# A minibinder interface with shikimate dehydrogenase

The target is shikimate dehydrogenase (NADP(+)) from Pseudomonadota.

Target sequence: MHNHSTVNYAVLGNPIQHSKSPQIHTLFSEQTGIALEYQAIEVPINEFASYVKLFSSQGGKGLNITVPFKEDAYSLCTTLTDRAELSGSVNTLRFDNGMNIYGDTTDGQGLLNDLVANHNIRLEDKSILILGAGGTVKSILERLLEQKTKEIIIVNRTISRAKDLEKKFGKKNCVRAYSYNDLPNHSFDIIINGTSLSLSAEIPPISKTNINENTFCYDLMYSDKETAFTKWAIENGALKATDGLGMLVEQAAESFMFWHGTKPDTMPIIKALRDSNT

Starting binder: MIKPEEGDRTVFEAPAEDNPNATNEFVLDFKDGIAAVSMYRYDKDGKLLYVIYDILSYEEFDEAFGSVPDEDLHRAFRDFLGEDGDESFGFL

The two are predicted to dock like this:
């Protein structure tokens, strides 16, 4: 679906048709009284840069950017927030009346806000196991490292992607990559599932020895029901397990603040989305 | 065996082995050295349930899938996307 009508805000991706961002930002608009028009727009792979320039020239105020365009968005920015510059990835653009394209990345802060503010989790001195090394894991890692964690272990079936992250961050941080076969046999304070396996009712091949009664488990995926991972975590003795709906809303709130200077109250929105799901 | 060739687009379907009422549609798009790999899952009525996708360099694509027989590709893509892919519902 292509929409070149004049809108002030949009999310650009390919594919895009199941984005919840229009619904979330509409709820933010209603809560704050800040008017916006926000649509999801699928952009052909080779047309991203020209589409962004067209959107801006037609009066667009802001964009969210998702797969596969986050690195392309980074390259288009004239100004980047510190966290976007460090990540090399942009999910949020803002345009001014000049020639400036301002870029930010909100996924890592969204996760952090959900963990800390919504679930009261302290990250300092915690051991964290991250499952998977895909684009979502890459987008959250730098913010987690800034929290002075004790260690972060990244495990992935295809170890090369996890090794790339260890190479990028491991010299200055306690980040180590493993395959599942080589994963240390001890428990963690926090386990983050960054895989999409829950969509097919599967879990990553970790062991109940990786969980103890104080372990908090977080699935970056979300669902109308519990995910396979959160169910497994609770059945095997985790303190608590939750999915990524809170992160989704919190990252959107960071974008809204980047555009409008006001951060919405996220908890009523998270609750509304959970209550509308059966 | 599938190879990344600049400008190619491939679409094929396979049954969802974990859900007899669902089908998977795989879309592979090769442009500018990037392989975009997507799995669309549909229910029995043709309603789209979710999409999982990833982008890979041609080198990564060939390493992951270059030796997979064609009849096994759907399973290999599903497994790869389950571990390394992004789900569009979760991130905008």
């Amino acid at each position: 679906m292509h929409n070149h009508s004049t809108v002030n805000y949009a999310v650009l991706g390919n594919p895009i048709q199941h984005s919840k961002s229009p619904q979330i930002h509409t709820l933010f608009s209603e809560q704050t009284g800040i008017a916006l028009e926000y649509q999801a727009i699928e952009v052909p792979i080779n047309e991203f840069a020209s589409y962004v320039k067209l959107f801006s020239s037609q009066g667009g105020k802001g964009l969210n950017i998702t797969v596969p365009f986050k690195e392309d968005a980074y390259s288009l920015c004239t100004t980047l927030t510190d966290r976007a510059e460090l990540s090399g990835s942009v999910n949020t653009l803002r345009f001014d009346n000049g020639m400036n394209i301002y870029g930010d990345t909100t996924d890592g802060q969204g996760l952090l806000n959900d963990l800390v503010a919504n679930h009261n989790i302290r990250l300092e001195d915690k051991s964290i196991l991250i499952l998977g090394a895909g684009g979502t894991v890459k987008s959250i890692l730098e913010r987690l490292l800034e929290q002075k964690t004790k260690e972060i272990i990244i495990v992935n079936r295809t170890i090369s992607r996890a090794k790339d992250l260890e190479k990028k961050f491991g010299k200055k941080n306690c980040v180590r990559a493993y395959s599942y076969n080589d994963l240390p046999n001890h428990s963690f304070d926090i386990i983050i599932n960054g895989t999409s396996l829950s969509l097919s009712a599967e879990i990553p091949p970790i062991s109940k020895t990786n969980i103890n009664e104080n372990t908090f488990c977080y699935d970056l995926m979300y669902s109308d029901k519990e995910t396979a991972f959160t169910k497994w975590a609770i059945e095997n003795g985790a303190l608590k397990a939750t999915d990524g709906l809170g992160m989704l809303v919190e990252q959107a709130a960071e974008s809204f603040m980047f555009w409008h200077g006001t951060k919405p109250d996220t908890m009523p929105i998270i609750k509304a989305l959970r209550d509308s799901n059966t | 065996m599938i190879k990344p060739e600049e400008g190619d687009r491939t679409v094929f379907e396979a049954p969802a082995e974990d859900n007899p009422n669902a089908t998977n549609e795989f879309v592979l798009d090769f442009k500018d050295g990037i392989a975009a790999v997507s799995m669309y899952r549909y229910d029995k009525d043709g309603k789209l349930l979710y999409v999982i996708y990833d982008i890979l360099s041609y080198e990564e694509f060939d390493e992951a899938f270059g030796s997979v027989p064609d009849e096994d590709l759907h399973r290999a893509f599903r497994d790869f996307l389950g571990e390394d892919g992004d789900e569009s519902f979760g991130f905008l």

Every structure and effect on binding described here is computed rather than measured.

## The second helix, flanking strands and tail

The first variant combines L48I, E83L and D84L. In the starting binder, loop residue L48 touches target Q17 and H18, while on helix 2, E83 pairs with target R157 and D84 hydrogen-bonds to target N156. Put simply, the edits are predicted to make the binder stick far less tightly. No reliable complex emerges, perhaps because two acids are removed beside the target's arginines.

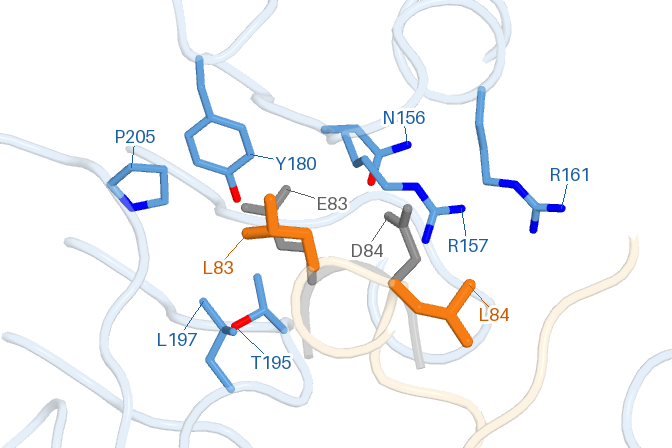
E83L and D84L near target N156, R157 and R161, with old side chains gray, new ones orange and target residues blue. Only one of the repeated predictions is pictured each time, with dashes for its possible hydrogen bonds; the text counts only contacts that most of the models share.

L49N and I55H alter strand 4, where L49 has no steady partner and I55 touches target P68; F91Y alters a tail residue lying against target T136, L220 and M247. Modelled in complex, this variant seems no different as a binder, so the start remains the incumbent. Y91 adds a hydrogen bond to the target's L220 backbone while H55 loses its packing, changes that may cancel.

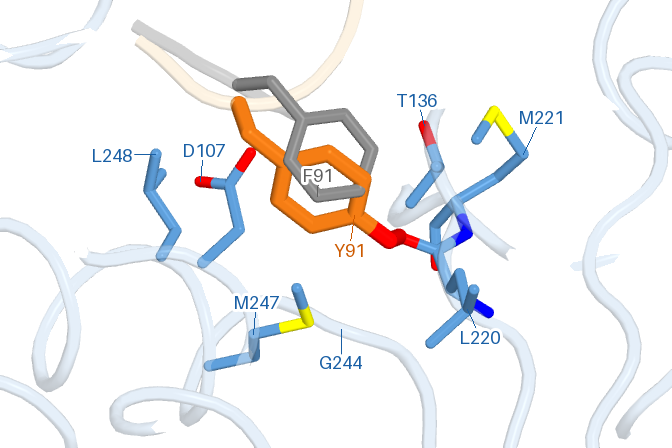
F91Y beside target T136, L220 and M247.

Y50V, E83Y and D86S replace a ring against target L199, the partner of target R157, and a strand 5 acid bonded to target T136. They leave a much weaker predicted binder. Its placement is uncertain, so contacts cannot apportion the loss.

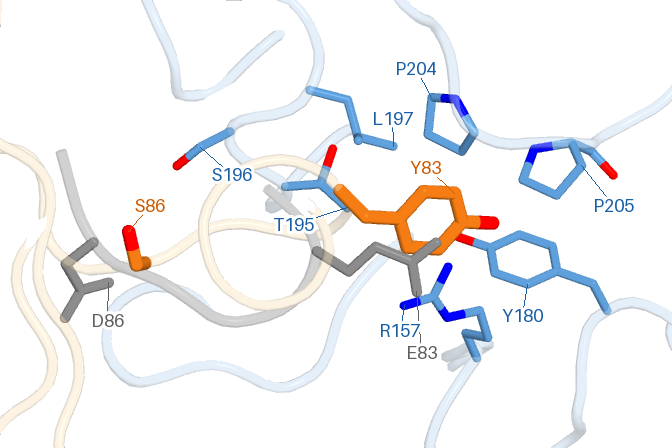
D86S and E83Y, overlaid on the earlier pose, with target R157, Y180 and L197.

Y50P and F91L remove the rings contacting target L199 and M247, respectively. Placed in the incumbent, they shift computed binding unfavorably. No dependable pose results, though proline, lacking an amide hydrogen, could disturb strand 4.

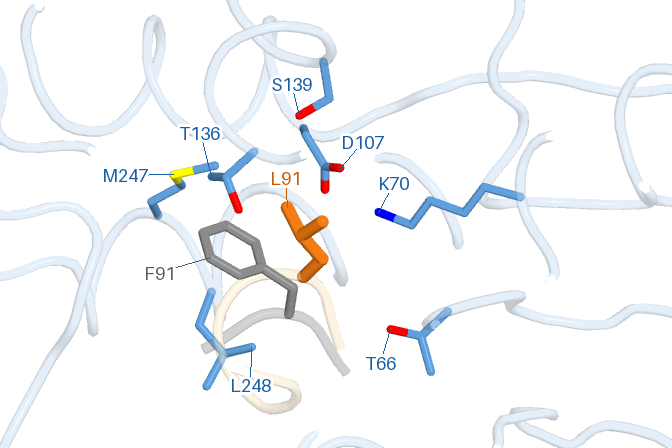
F91L among target T66, T136 and M247.

L48F, D84S and G90N change the contact with target Q17 and H18, the bond to target N156, and a loop glycine grazing target Y222. In short, the binder is expected to stick much as before. F48 also reaches target P15 and N90 bonds to the target's Y222 backbone, possibly offsetting the faint contacts of S84.

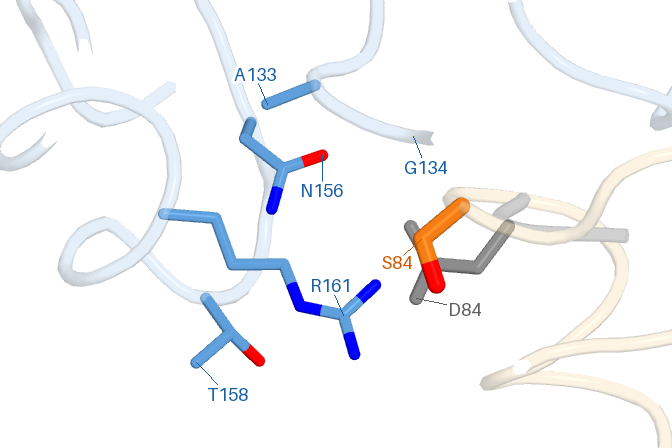
D84S near target G134, N156 and R161.

L49A, E83R and F89Q affect an unengaged strand position, the bridge to target R157, and a ring against target H18 and Y222. The modelled variant is seemingly a far weaker binder. It has no well-defined pose; repulsion between R83 and the target's arginines is one possible cause.

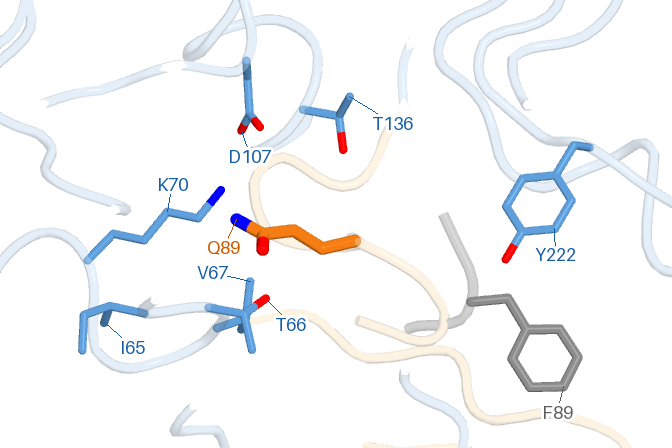
F89Q, overlaid on the earlier pose, near target T66, V67 and Y222.

G82L, S88V and L92Q change a helix 2 glycine bonded to the target backbone at S196 and L197, an unengaged strand 5 serine, and the terminal leucine against target V11, N64, T66 and Q251. They leave a far stronger predicted binder, which becomes the incumbent. L82 rests on target S196 and L197, V88 on target P15 and V67, and the Q92 backbone bonds to target S19 and S21. Added nonpolar burial plausibly helps, although no edit is isolated.

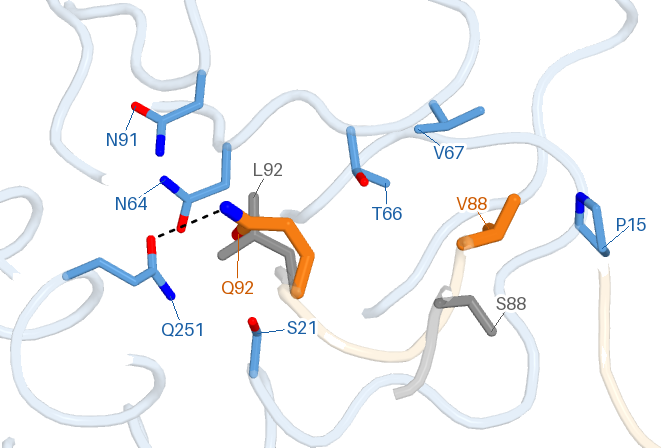
L92Q and S88V with target P15, S21, T66 and V67.

## The central strands and the acidic patch

Y40N, Y53L and D84L replace a strand 3 ring on target P15, a strand 4 ring on target V67 and P68, and an acid bonded to target A133, N156 and R161. In the incumbent, they move predicted binding unfavorably. N40 disengages, L53 touches target I45 and P68, and L84 makes only glancing contacts, suggesting that leucine cannot make up for the lost polar bonds.

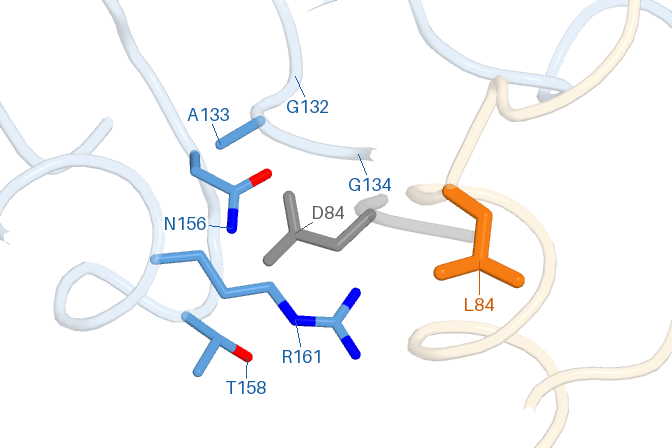
D84L beside target A133, N156 and R161.

I52L, E83W and F89R alter residues touching, respectively, target L199, target N156 and R157, and the target loop around H18. Simply stated, the binder is predicted to hold about as tightly, and the incumbent stays. L52 keeps its partner, W83 spreads over target R157, Y180, L197 and P205, and R89 meets target L199 and M221. Broader packing may compensate for lost hydrogen bonds.

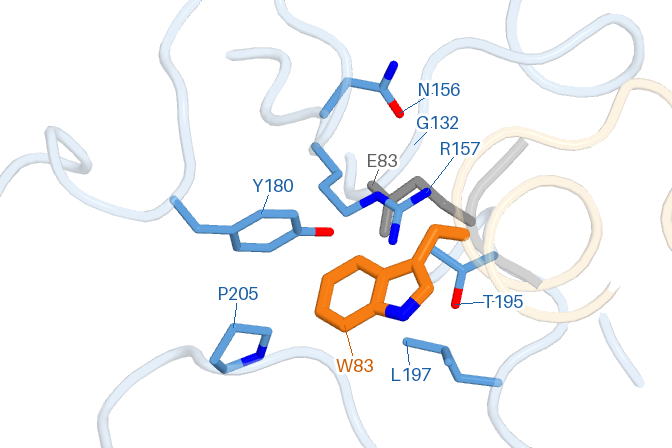
E83W against target R157, Y180, L197 and P205.

V51A, Y53E and L81F change the strand 4 contacts with target P15, V67 and P68 and a helix residue skimming target S196. Modelled with the target, the variant appears a much weaker binder. All three positions keep their partners, but G85 and D86 lose hydrogen bonds. Smaller side chains and a charge against nonpolar surface may explain the cost.

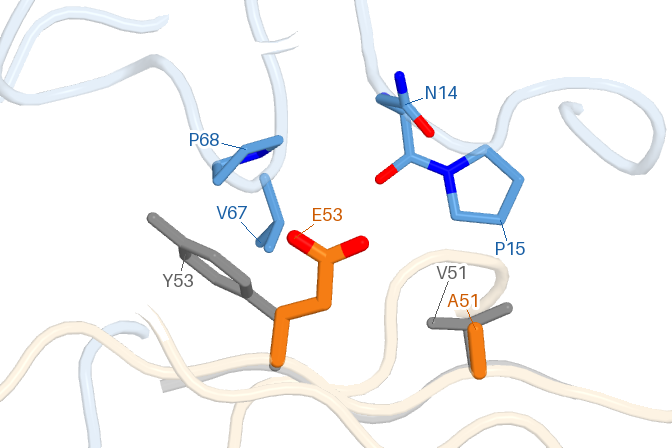
Y53E and V51A beside target P15, V67 and P68.

F77L changes a helix 2 residue with no lasting target contact, and E87P a strand 5 acid lying on target L199 and M221. The pair yields a stronger predicted binder and is carried forward. L77 remains unengaged, while P87 sits against target S196 and M221. Proline may stiffen this segment and avoid burying a charge, though an indirect effect of L77 is possible.

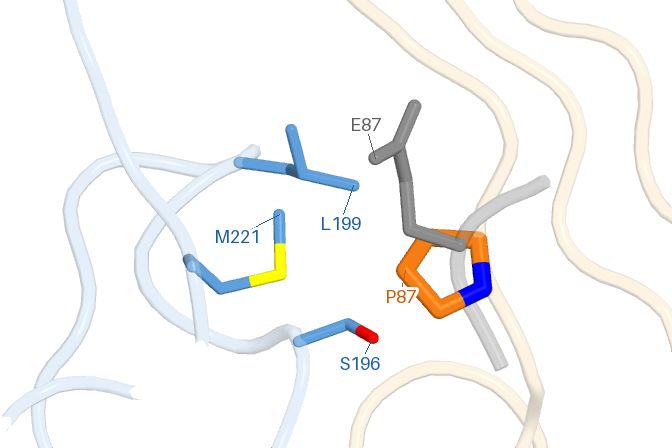
E87P near target S196, L199 and M221.

Y53R, D54Q and D86N replace the ring on target V67 and P68, a salt bridge to target R161, and the acid bonded to target T136. Introduced into the incumbent, they shift computed binding sharply for the worse. R53 and N86 bond to the target backbone at N14 and G135, respectively, while Q54 scarcely reaches its former partner. A more positive binder probably suits this arginine-bearing surface poorly.

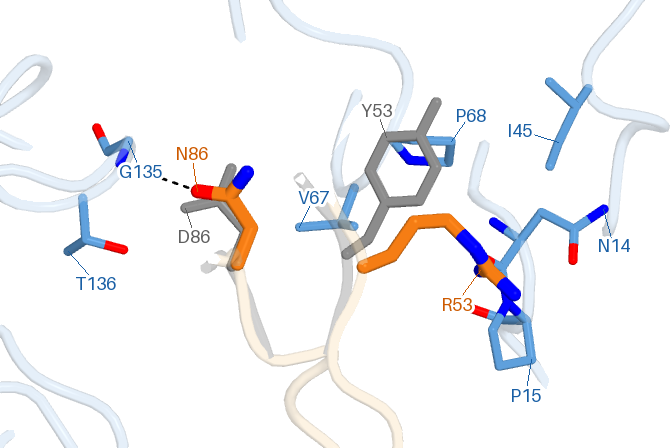
D86N and Y53R with target N14, V67, G135 and T136.

D54L and D86S alter the same partners of target R161 and T136 while retaining Y53. Put plainly, the binder is predicted to stick far less tightly. L54 cannot form the salt bridge, S86 keeps only its contact with target V67, and E60 also releases target R161. At least one of these aspartates therefore seems important.

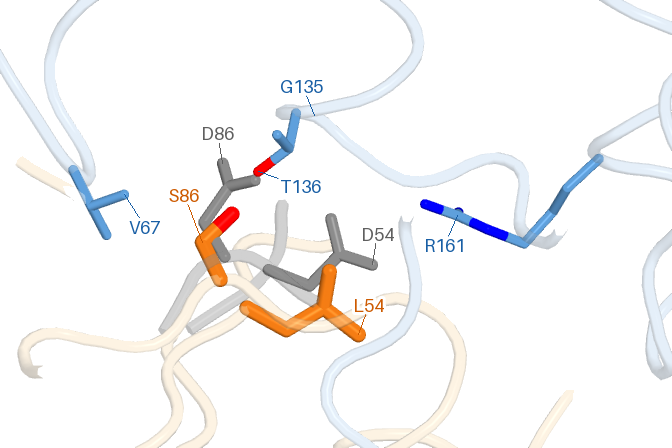
D86S and D54L with target V67, T136 and R161.

## Aromatic contacts and their neighbors

Y50V, Y53F and D84Y change the tyrosine at target L199 and S200, the tyrosine at target V67 and P68, and the acid bonded to target A133, G134, N156 and R161. In the modelled complex, this is seemingly a far weaker binder. V50 and F53 retain their packing, but Y84 bonds to target T158 and the binder shifts position. A ring may be too bulky for the aspartate's niche.

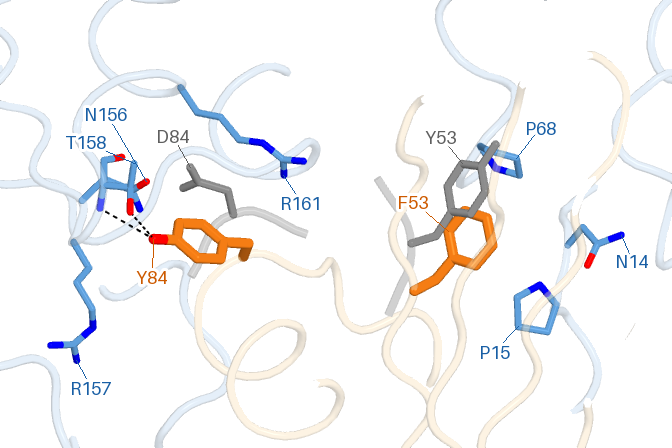
D84Y and Y53F with target P68, N156, T158 and R161.

Y50F, I55F and L56M all lie on strand 4, where Y50 contacts target L199 and S200, I55 contacts target E71 and R161, and L56 brushes target R161. They leave the binder stronger in prediction, giving a new incumbent. F50 stays on target L199, F55 meets target P68, and M56 remains peripheral. The gain may reflect the new ring packing or added bonds from Y53 and D86 to the target backbone.

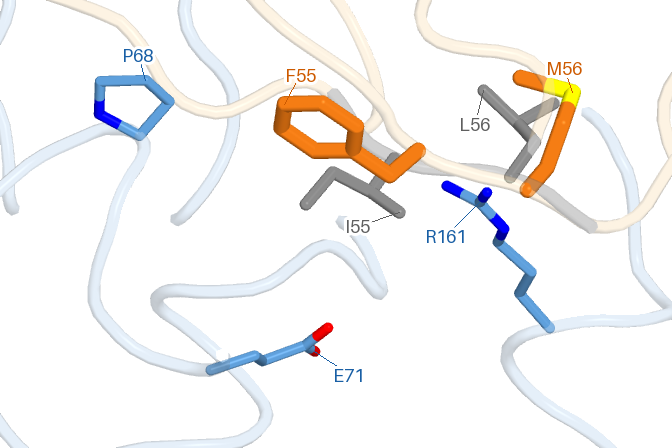
I55F and L56M near target P68, E71 and R161.

R78P, F80I and F91N replace the helix 2 partners of target E202 and R161 and the tail ring, which now lies on target P15, Q17 and H18. Set into the incumbent, they shift predicted binding unfavorably. P78 loses the salt bridge, I80 only grazes target T158, and N91 moves to target Y222. Lost aromatic packing and a proline-distorted helix are both plausible causes.

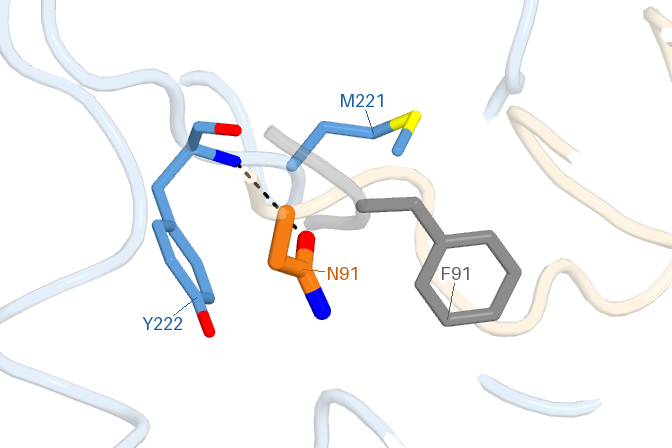
F91N near target M221 and Y222, with the old binder overlaid on the new pose.

Y53K and V88S alter a ring spanning target N14, I45, V67 and P68 and a valine on target P15 and V67. In brief, the binder is expected to stick less tightly. K53 keeps the bond to the target's N14 backbone but loses target I45, and S88 loses target V67, consistent with poorer coverage of this nonpolar patch.

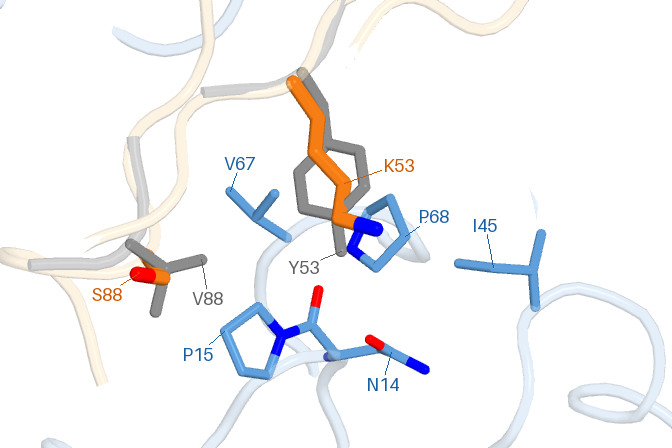
Y53K and V88S among target N14, P15, I45, V67 and P68.

## The interface as a whole

The best design carries Y50F, I55F, L56M, F77L, G82L, E87P, S88V and L92Q, and is predicted to bind far better than the start.

Its sequence is: MIKPEEGDRTVFEAPAEDNPNATNEFVLDFKDGIAAVSMYRYDKDGKLLFVIYDFMSYEEFDEAFGSVPDEDLHRALRDFLLEDGDPVFGFQ

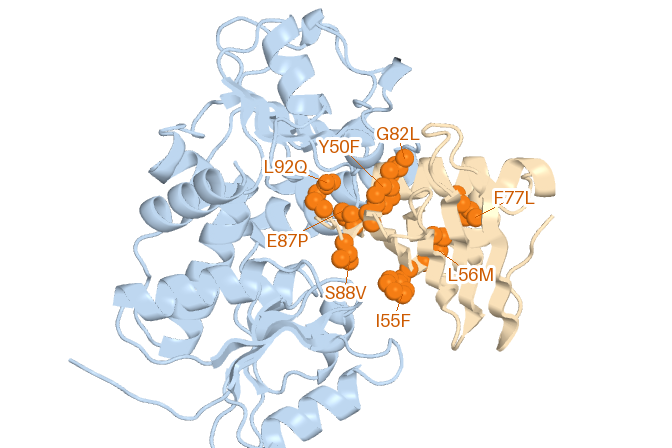
The whole final complex, with the target pale blue, the binder pale orange and side chains differing from the start as orange spheres.

Because the edits come in groups, preferences at single positions remain inferences. The predictions favor nonpolar cover over target P15, V67 and P68, supplied by binder valines at 51 and 88, tyrosine at 53 and phenylalanine at 55. They likewise favor binder F50, I52, L82 and P87 against the surface formed by target S196, L197, L199 and M221.

Polar anchoring appears to rest on binder aspartates: D54 at target R161, D84 at target A133 and N156, and D86 at the target helix around G135 and T136. Binder position 83 can accept tryptophan, 84 serine and 91 tyrosine, each alongside other edits and without predicted gain. The predictions disfavor removing D54 and D86 together, bulky residues at 84, charge at 53, loss of the ring at 50 or 91, and proline at 50 or 78, even though proline appears to suit position 87.